Editing an antibody Fv against a Clostridium TusA family protein

The target is a sulfurtransferase TusA family protein from Clostridium, or possibly one domain of it. The binding site spreads across several strands, their adjoining loops and one side of a helix.

Target sequence: MSYYKMNIIGRINLSDYSNIHDYMEIIGPEDEFTVMMENSNEEDIQVLCNMLQTEKFNILEKGGSENGWLFIRANKKK

Starting antibody Fv: VH: QITLKESGPTLVKPTQTLTLTCTVSGFSVTYNSVHWIRQPPGKALEWLGVIWLFDDKDYNAAFMSRLTITKDNSKNQVVLTMNNMDPVDTATYYCARLVGPDTPESYWGQGTLVTVSS VL: DIQMTQSPSSLSASVGDRVTITCKASQDISYRLAWYQQKPGKAPKLLIYDASNRATGVPDRFSGSGYGTDFTFTISSLQPEDIATYFCQQDYEPPRTFGQGTKLEIK

Here is the predicted structure of the unmutated complex.
């Protein structure tokens, strides 16, 4: 079992897409994935949730803080 | 300290709409999810749904056709609306913040018993 | 939906006894299991999350173990204040589902 964490700063770009795909390839059903987003917005959160769900992840939590960071926590279905 | 409290009617007639309000203190409903869960007398708890950041929602499919969860960030309140109540919907209704990676504990309201009868 | 089946449905034990309750999931849920304590007229209280982690302020006599489909909750030395119903809950896949509960009484 492993906990994977990834950071995105600003709007989702091509490098972020590549990194997300790399993470989704190595994450197993026993693993948990958290994506931290700084200076992000609702549209980018929705894009990320759609990507995760398409790859058979469950969204476990969406949250943030007044300091302008947001996060998504997910695990992978079998 | 974190508190949640359910308020609303305790008696509802069949076919009527139930509206319950969860008043939250100690954390912001803007940034933190709130769940609705019910417990029929003598039975297991049933998860109804959750409202998340940006008013995003997820509902238990068994209730989805008649369930709406909304929030009022200025009052720090979460509202459950359930249409077409039936006697089988008699239960204690809870609002809760459930355990997460940044919250190694859960916080539940005291619950409110809602009775559905003629 | 993932069904959670607890065993036993009730049990009676003496102060100081070791108590064991099991929970079985209808499919593999990894480690995504919590244990709650509920006293009459009260809201549930989280004891164990992620199968084996004690929640804040929970005494050491409470423990959990398991992975996949079979989970165990243990009270190492039963105390009088432990009279309650205990139940498991999975959050591996929506909807979150709960076991039917195990009612624990003191002899």

Numbering runs sequentially along each chain and follows no antibody scheme. Binder residues are labelled heavy or light, and all others belong to the target. Every structure and every effect on binding here is computed, not measured.

1. Problem: Heavy P101, in CDR-H3, only grazes target R73. Would you keep a heavy P101→V variant or drop it? Solution: Either way; predicted binding doesn't shift. Valine rests against E61, F71 and R73 and hydrogen-bonds to E61 through its backbone, but losing the salt bridge from light D28 to target K78 may offset this. The starting sequence remains the working design.

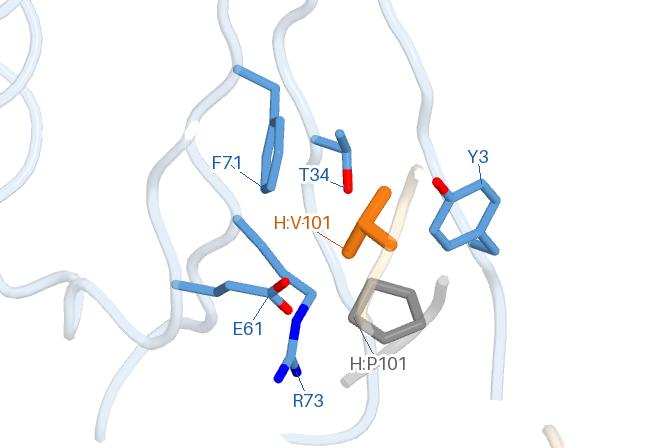
Heavy P101→V is shown near target E61, F71 and R73, with the old side chain gray, the new one orange and target residues blue. Only one of the repeated predictions is pictured each time, with dashes for its possible hydrogen bonds; the discussion ignores those that don't recur across predictions.

2. Problem: Heavy F54 in CDR-H2 touches target N41, E42, I45 and L70, heavy P101 grazes R73, and light Y92 in CDR-L3 hydrogen-bonds with N58 and K78. Do heavy F54→Y, heavy P101→V and light Y92→R together make a stronger binder, a weaker one, or no change? Solution: A stronger binder, as predicted, and all three enter the working design. Tyrosine keeps N41 and E42, valine repeats its round 1 contacts, and arginine hydrogen-bonds to N75 and the backbones of P29 and K76. Those bonds may help, though the round isolates no edit.

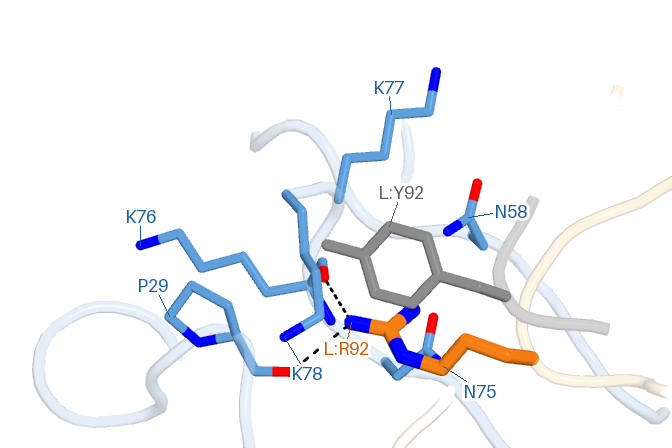
Light Y92→R is shown with target P29, N58, N75, K76 and K78.

3. Problem: Light Y31, in CDR-L1, lies against target M1 and Y3. Does light Y31→D make the binder less effective? Solution: No; it is predicted to be about equally effective, and the working design stands. Aspartate still touches M1 and hydrogen-bonds to Y3, so a ring seems unnecessary here.

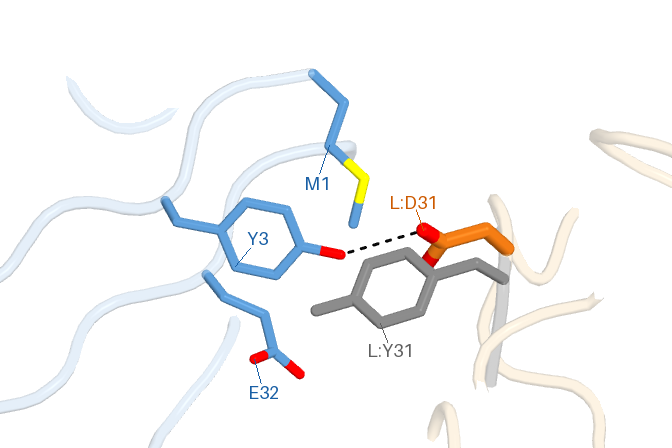
Light Y31→D is shown with target M1, Y3 and E32.

4. Problem: Light P94, in CDR-L3, rests on target N58. Say we introduce light P94→Q: gain, loss, or no real change? Solution: No real change in computed binding, so proline stays. Glutamine only brushes I59 and L60, suggesting that the N58 contact counts for little.

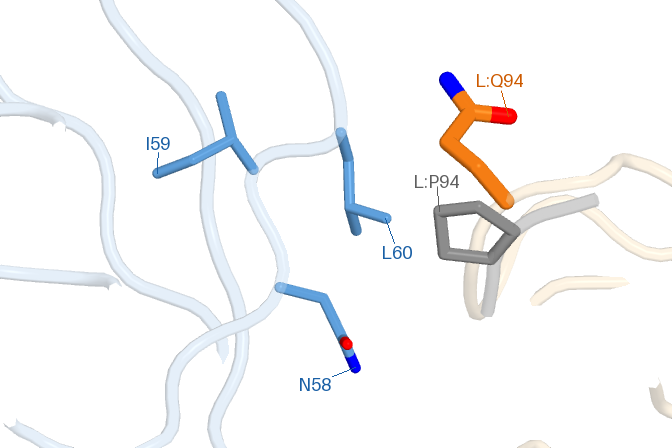
Light P94→Q is shown with target N58, I59 and L60.

5. Problem: Heavy N32 in CDR-H1 grazes target G64, heavy D58 in CDR-H2 has no lasting contact, and heavy G100 in CDR-H3 grazes E61. Is complex formation favoured or disfavoured by heavy N32→Y, heavy D58→Y and heavy G100→S? Solution: Strongly favoured in the prediction, and all three are carried forward. Heavy Y32 lies against S65 and E66, heavy S100 hydrogen-bonds to E61, and heavy Y58 still finds no steady partner. Heavy S28 also gains a bond to E66. Covering this loop and offering E61 a hydroxyl may both contribute.

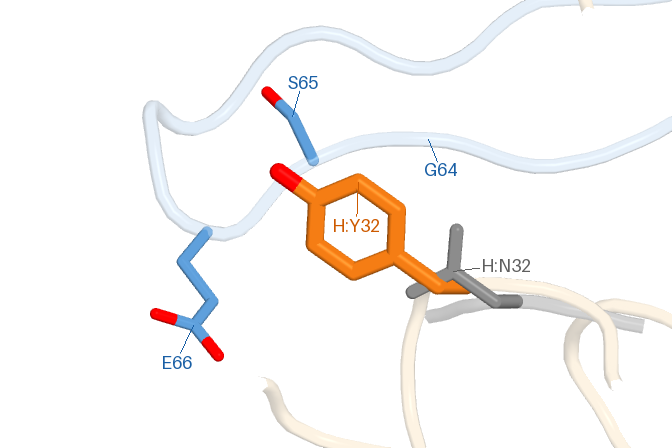
Heavy N32→Y is shown with target G64, S65 and E66.

6. Problem: Light R96, in CDR-L3, forms a salt bridge with target E61. Would you keep light R96→H or drop it? Solution: Either way; modelled binding holds level, and arginine stays. Histidine makes no steady contact, so the bridge appears dispensable, perhaps because heavy S100 still pairs with E61.

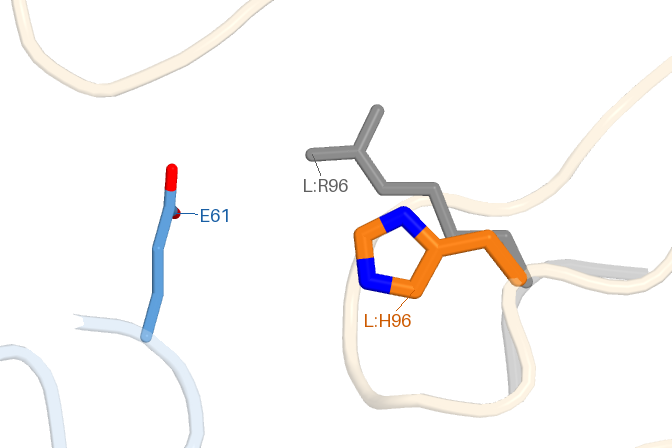
Light R96→H is shown with target E61.

7. Problem: Heavy Y54 now touches target N41, E42 and I45, light Y31 touches Y3, and light R92 has a salt bridge to E32 among its contacts. Sort the combination of heavy Y54→F, light Y31→R and light R92→Y: stronger, weaker, or no change? Solution: No change is predicted, and none is adopted. Phenylalanine keeps the same neighbours, while light R31 loses touch. Light Y92 gives up the bridge but preserves backbone-mediated bonds with E30 and R73 and adds a bond to N75, which may compensate.

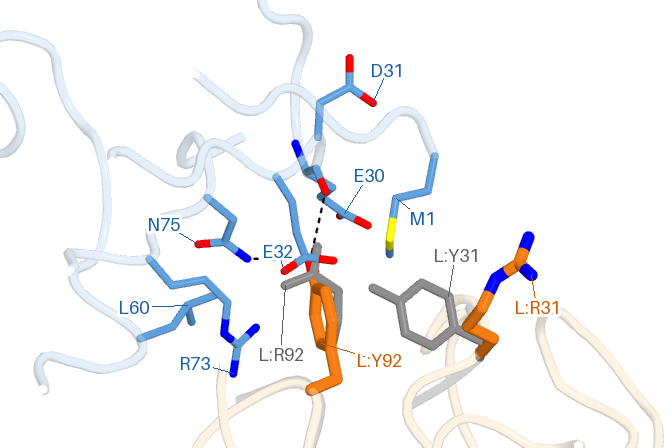
Light R92→Y and light Y31→R are shown with target M1, E30, E32, R73 and N75.

8. Problem: Heavy V101 now sits against target M36 and F71. Does heavy V101→R make the binder less effective? Solution: Yes, less effective by prediction, so valine stays. Arginine keeps both contacts but brings its positive charge near target K5, and the bond from heavy S100 to E61 disappears. Repulsion and extra bulk are plausible causes.

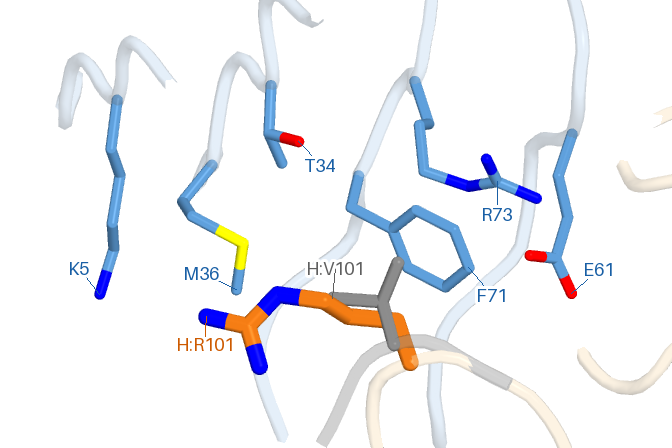
Heavy V101→R is shown with target K5, M36, E61 and F71.

9. Problem: In CDR-H2, heavy W52 lies along target I59 to K62 and heavy L53 touches G63 and L70. In CDR-H3, heavy D102 touches W69. Say we introduce heavy W52→P, heavy L53→H and heavy D102→R: gain, loss, or no real change? Solution: A large predicted loss, and the edits are discarded. The variant cannot be placed reliably on the target, so its contacts are unknown. Removing two hydrophobic side chains and constraining the backbone with proline could be responsible, as could the charge reversal.

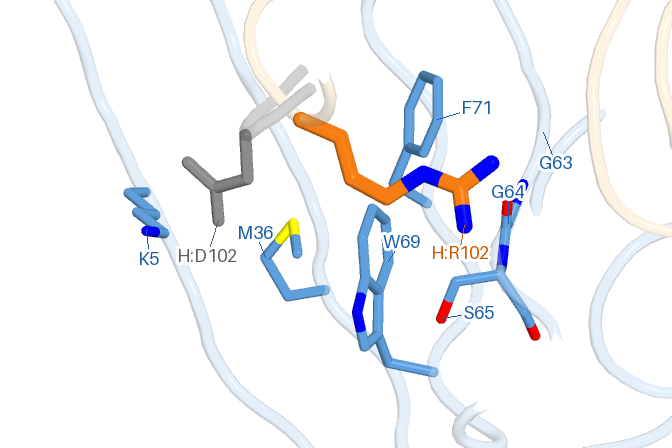
Heavy D102→R is overlaid on the working design's pose, near target K5, M36, W69 and F71.

10. Problem: Heavy S100 hydrogen-bonds to target E61, heavy T103 in the same loop grazes W69, and light Y31 touches Y3. Is complex formation favoured or disfavoured by heavy S100→E, heavy T103→N and light Y31→F? Solution: Neither, in the model, and the working design stands. Glutamate touches F71 but lies near the like-charged E61, asparagine brushes G64, and phenylalanine has no steady partner. The contacts don't explain why this costs so little.

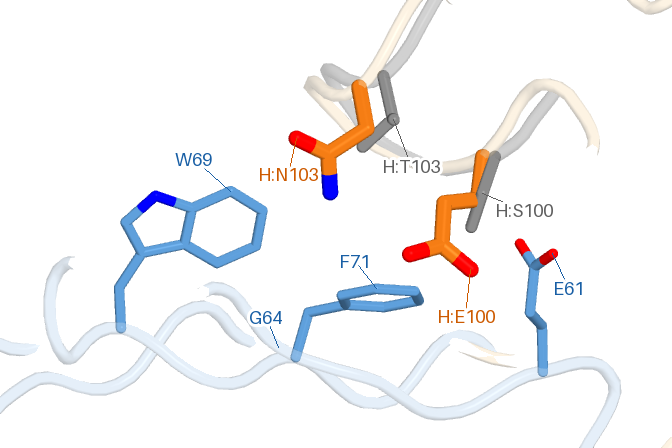
Heavy S100→E and heavy T103→N are shown with target E61, G64, W69 and F71.

11. Problem: Heavy V101 touches target M36 and F71, light Y31 touches Y3, and light R96 bridges to E61. Would you keep or drop a variant with heavy V101→P, light Y31→H and light R96→L? Solution: Drop it; predicted binding suffers. Histidine retains Y3, but proline loses M36, leucine makes no steady contact, and heavy S100 releases E61. Losing both polar partners of E61 may matter more than losing one did in round 6.

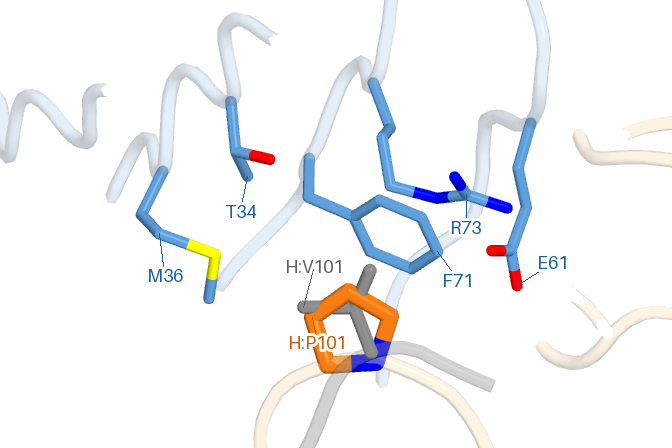
Heavy V101→P is shown with target M36, E61, F71 and R73.

12. Problem: Heavy Y54 touches target N41, E42 and I45, heavy S100 bonds to E61, and light Y31 touches Y3. Sort the combination of heavy Y54→N, heavy S100→Y and light Y31→F: stronger, weaker, or no change? Solution: Weaker, as computed, so the set is dropped. Asparagine touches only E42, and phenylalanine scarcely reaches Y3. Heavy Y100 contacts E61, G63 and F71 and bonds to the backbone of G64 instead of to E61. Its bulk may alter the fit, but the effects cannot be separated here.

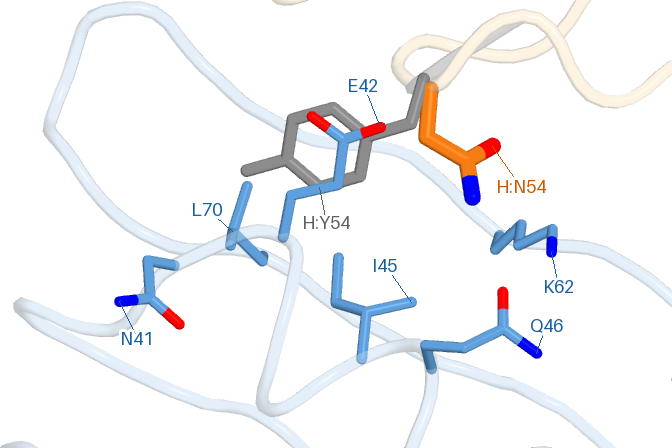
Heavy Y54→N is shown with target N41, E42, I45, Q46 and K62.

13. Problem: Heavy Y31, in CDR-H1, pairs backbone to backbone with target G64 and lies against S65 and E66. Does heavy Y31→R make the binder less effective? Solution: Yes, it is expected to bind less well, so tyrosine stays. Arginine keeps the G64 bond and reaches G68 and L70, but heavy S28 and heavy Y32 both lose E66. The ring probably helps seat CDR-H1 against this loop.

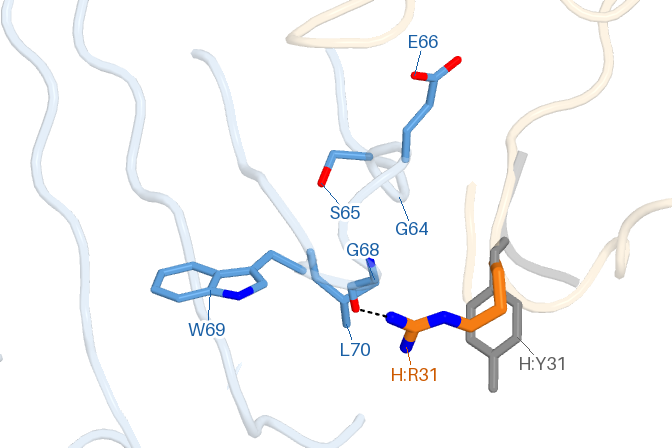
Heavy Y31→R is shown with target G64, S65, E66, G68 and L70.

14. Problem: Heavy F27 in CDR-H1 grazes target E66, heavy Y32 covers S65 and E66, and heavy D56 in CDR-H2 bridges to K62. Say we introduce heavy F27→L, heavy Y32→N and heavy D56→E: gain, loss, or no real change? Solution: A predicted loss, and none is kept. Leucine and glutamate reproduce the old contacts, while asparagine merely brushes G64 and S65. The missing tyrosine ring is a likely, though unisolated, cause.

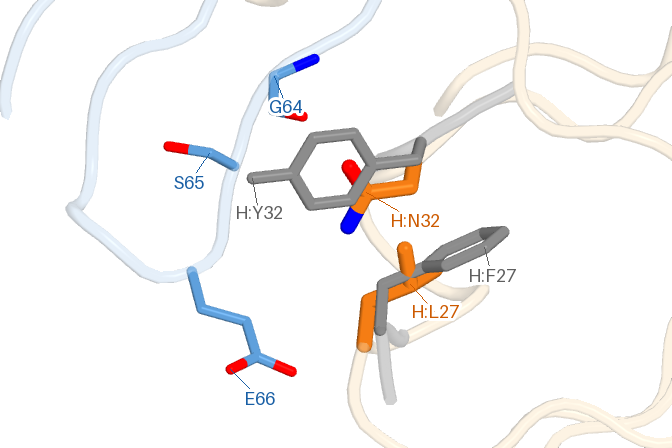
Heavy Y32→N and heavy F27→L are shown with target G64, S65 and E66.

15. Problem: Heavy Y54 touches target N41, E42 and I45, light R32 in CDR-L1 bridges to E32 and touches R73, and light P94 now rests on L60. Is complex formation favoured or disfavoured by heavy Y54→F, light R32→F and light P94→E? Solution: Strongly disfavoured in the model, so the set is dropped. Heavy F54 adds L70, but light F32 meets target E32 without a salt bridge and light E94 hardly reaches L60. Removing a positive charge and adding a negative one probably suits this glutamate-rich surface poorly.

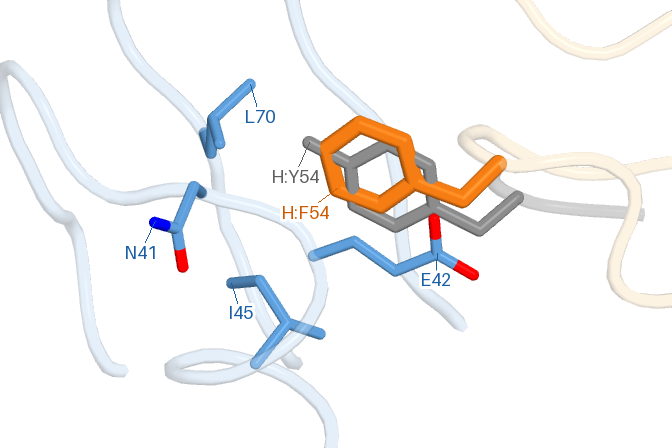
Heavy Y54→F is shown with target N41, E42, I45 and L70.

16. Problem: Heavy Y54 lies against target N41, E42 and I45. Would you keep or drop heavy Y54→N on its own? Solution: Keep it; predicted binding improves, and it joins the working design. The small amide touches E42 and hydrogen-bonds to Q46 and K62, while heavy Y31 gains bonds to the backbones of S65 and G68. These appear to outweigh lost CDR-H1 contacts with E66. The asparagine's bonds are absent in round 12, where the companion edits apparently mask its benefit.

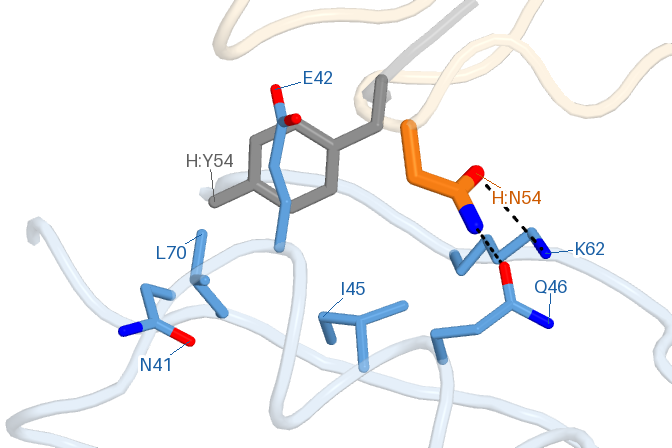
Heavy Y54→N is shown with target E42, I45, Q46 and K62.

17. Problem: Heavy S33 in CDR-H1 bonds to the backbone of target K62. In CDR-H3, heavy V101 touches M36, F71 and R73, and heavy P104 grazes E66. Sort the combination of heavy S33→G, heavy V101→P and heavy P104→D: stronger, weaker, or no change? Solution: Much weaker, by prediction, and the edits are discarded. Glycine and aspartate have no steady partners, proline keeps only F71, and heavy Y31 loses its bonds to S65 and G68. Changing glycine and proline content may reshape both loops.

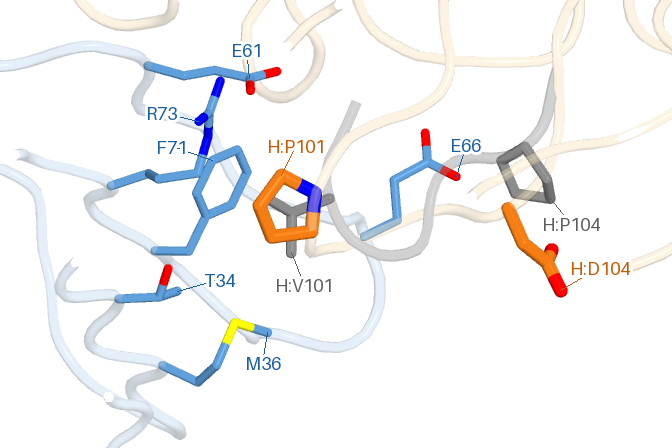
Heavy V101→P and heavy P104→D are shown with target M36, E66, F71 and R73.

18. Problem: Heavy Y31 bonds to target G64, S65 and G68, heavy V101 touches M36, F71 and R73, and heavy D102 now bonds to E66 and N67. Do heavy Y31→H, heavy V101→Q and heavy D102→H make the binder less effective? Solution: Yes, far less effective in the prediction, so none is kept. Heavy H31 retains only the G64 bond, glutamine bonds to R73 but leaves M36, and heavy H102 moves onto M36 and F71. Heavy S100 also releases E61. The combined loss of hydrogen bonds is a likely cause.

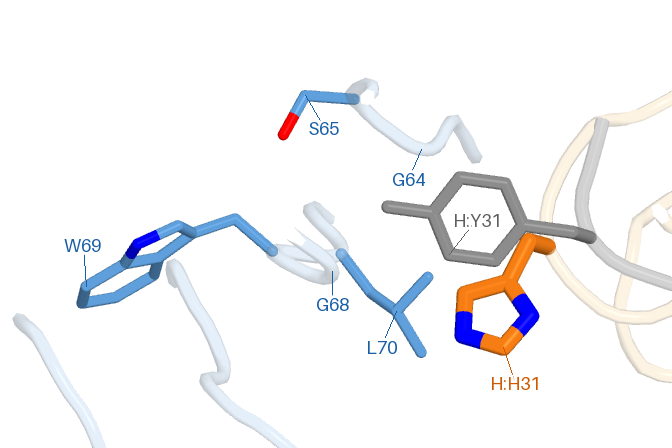
Heavy Y31→H is shown with target G64, S65, G68 and L70.

The best design overall comes from round 16 and is predicted to bind far better than the start. It carries heavy N32→Y, heavy F54→N, heavy D58→Y, heavy G100→S, heavy P101→V and light Y92→R.

Final sequence: VH: QITLKESGPTLVKPTQTLTLTCTVSGFSVTYYSVHWIRQPPGKALEWLGVIWLNDDKYYNAAFMSRLTITKDNSKNQVVLTMNNMDPVDTATYYCARLVSVDTPESYWGQGTLVTVSS VL: DIQMTQSPSSLSASVGDRVTITCKASQDISYRLAWYQQKPGKAPKLLIYDASNRATGVPDRFSGSGYGTDFTFTISSLQPEDIATYFCQQDREPPRTFGQGTKLEIK

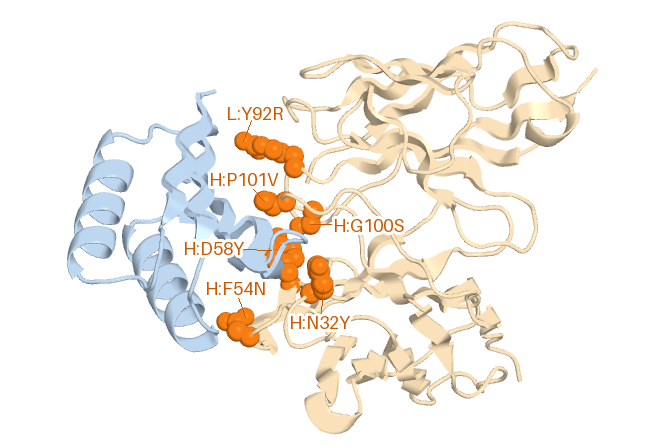
The whole final complex is shown with the target pale blue, the binder pale orange and side chains that differ from the start as orange spheres.

The predictions favour a binder whose heavy chain grips the target from E61 to F71. That means tyrosines at heavy 31 and 32 against G64 and S65, a small hydrogen-bonding amide at heavy 54 for Q46 and K62, and a compact, uncharged side chain at heavy 101 over M36 and F71. The favoured design also retains hydrophobic heavy W52 and heavy L53, hydrogen bonds from heavy S33 and heavy D102, and salt bridges from heavy D56 to K62 and light R32 to E32, although none of these is tested alone. Heavy S100 and light R96 both serve target E61, and each can be replaced in some variants without a predicted cost. Light 31 is tolerant.

The predictions disfavour arginine at heavy 31 or heavy 101. They also disfavour combinations that strip the hydrophobic pair from CDR-H2, leave E61 without polar partners, make the light chain's contact surface more negative, or break the hydrogen bonds to target G64 through G68.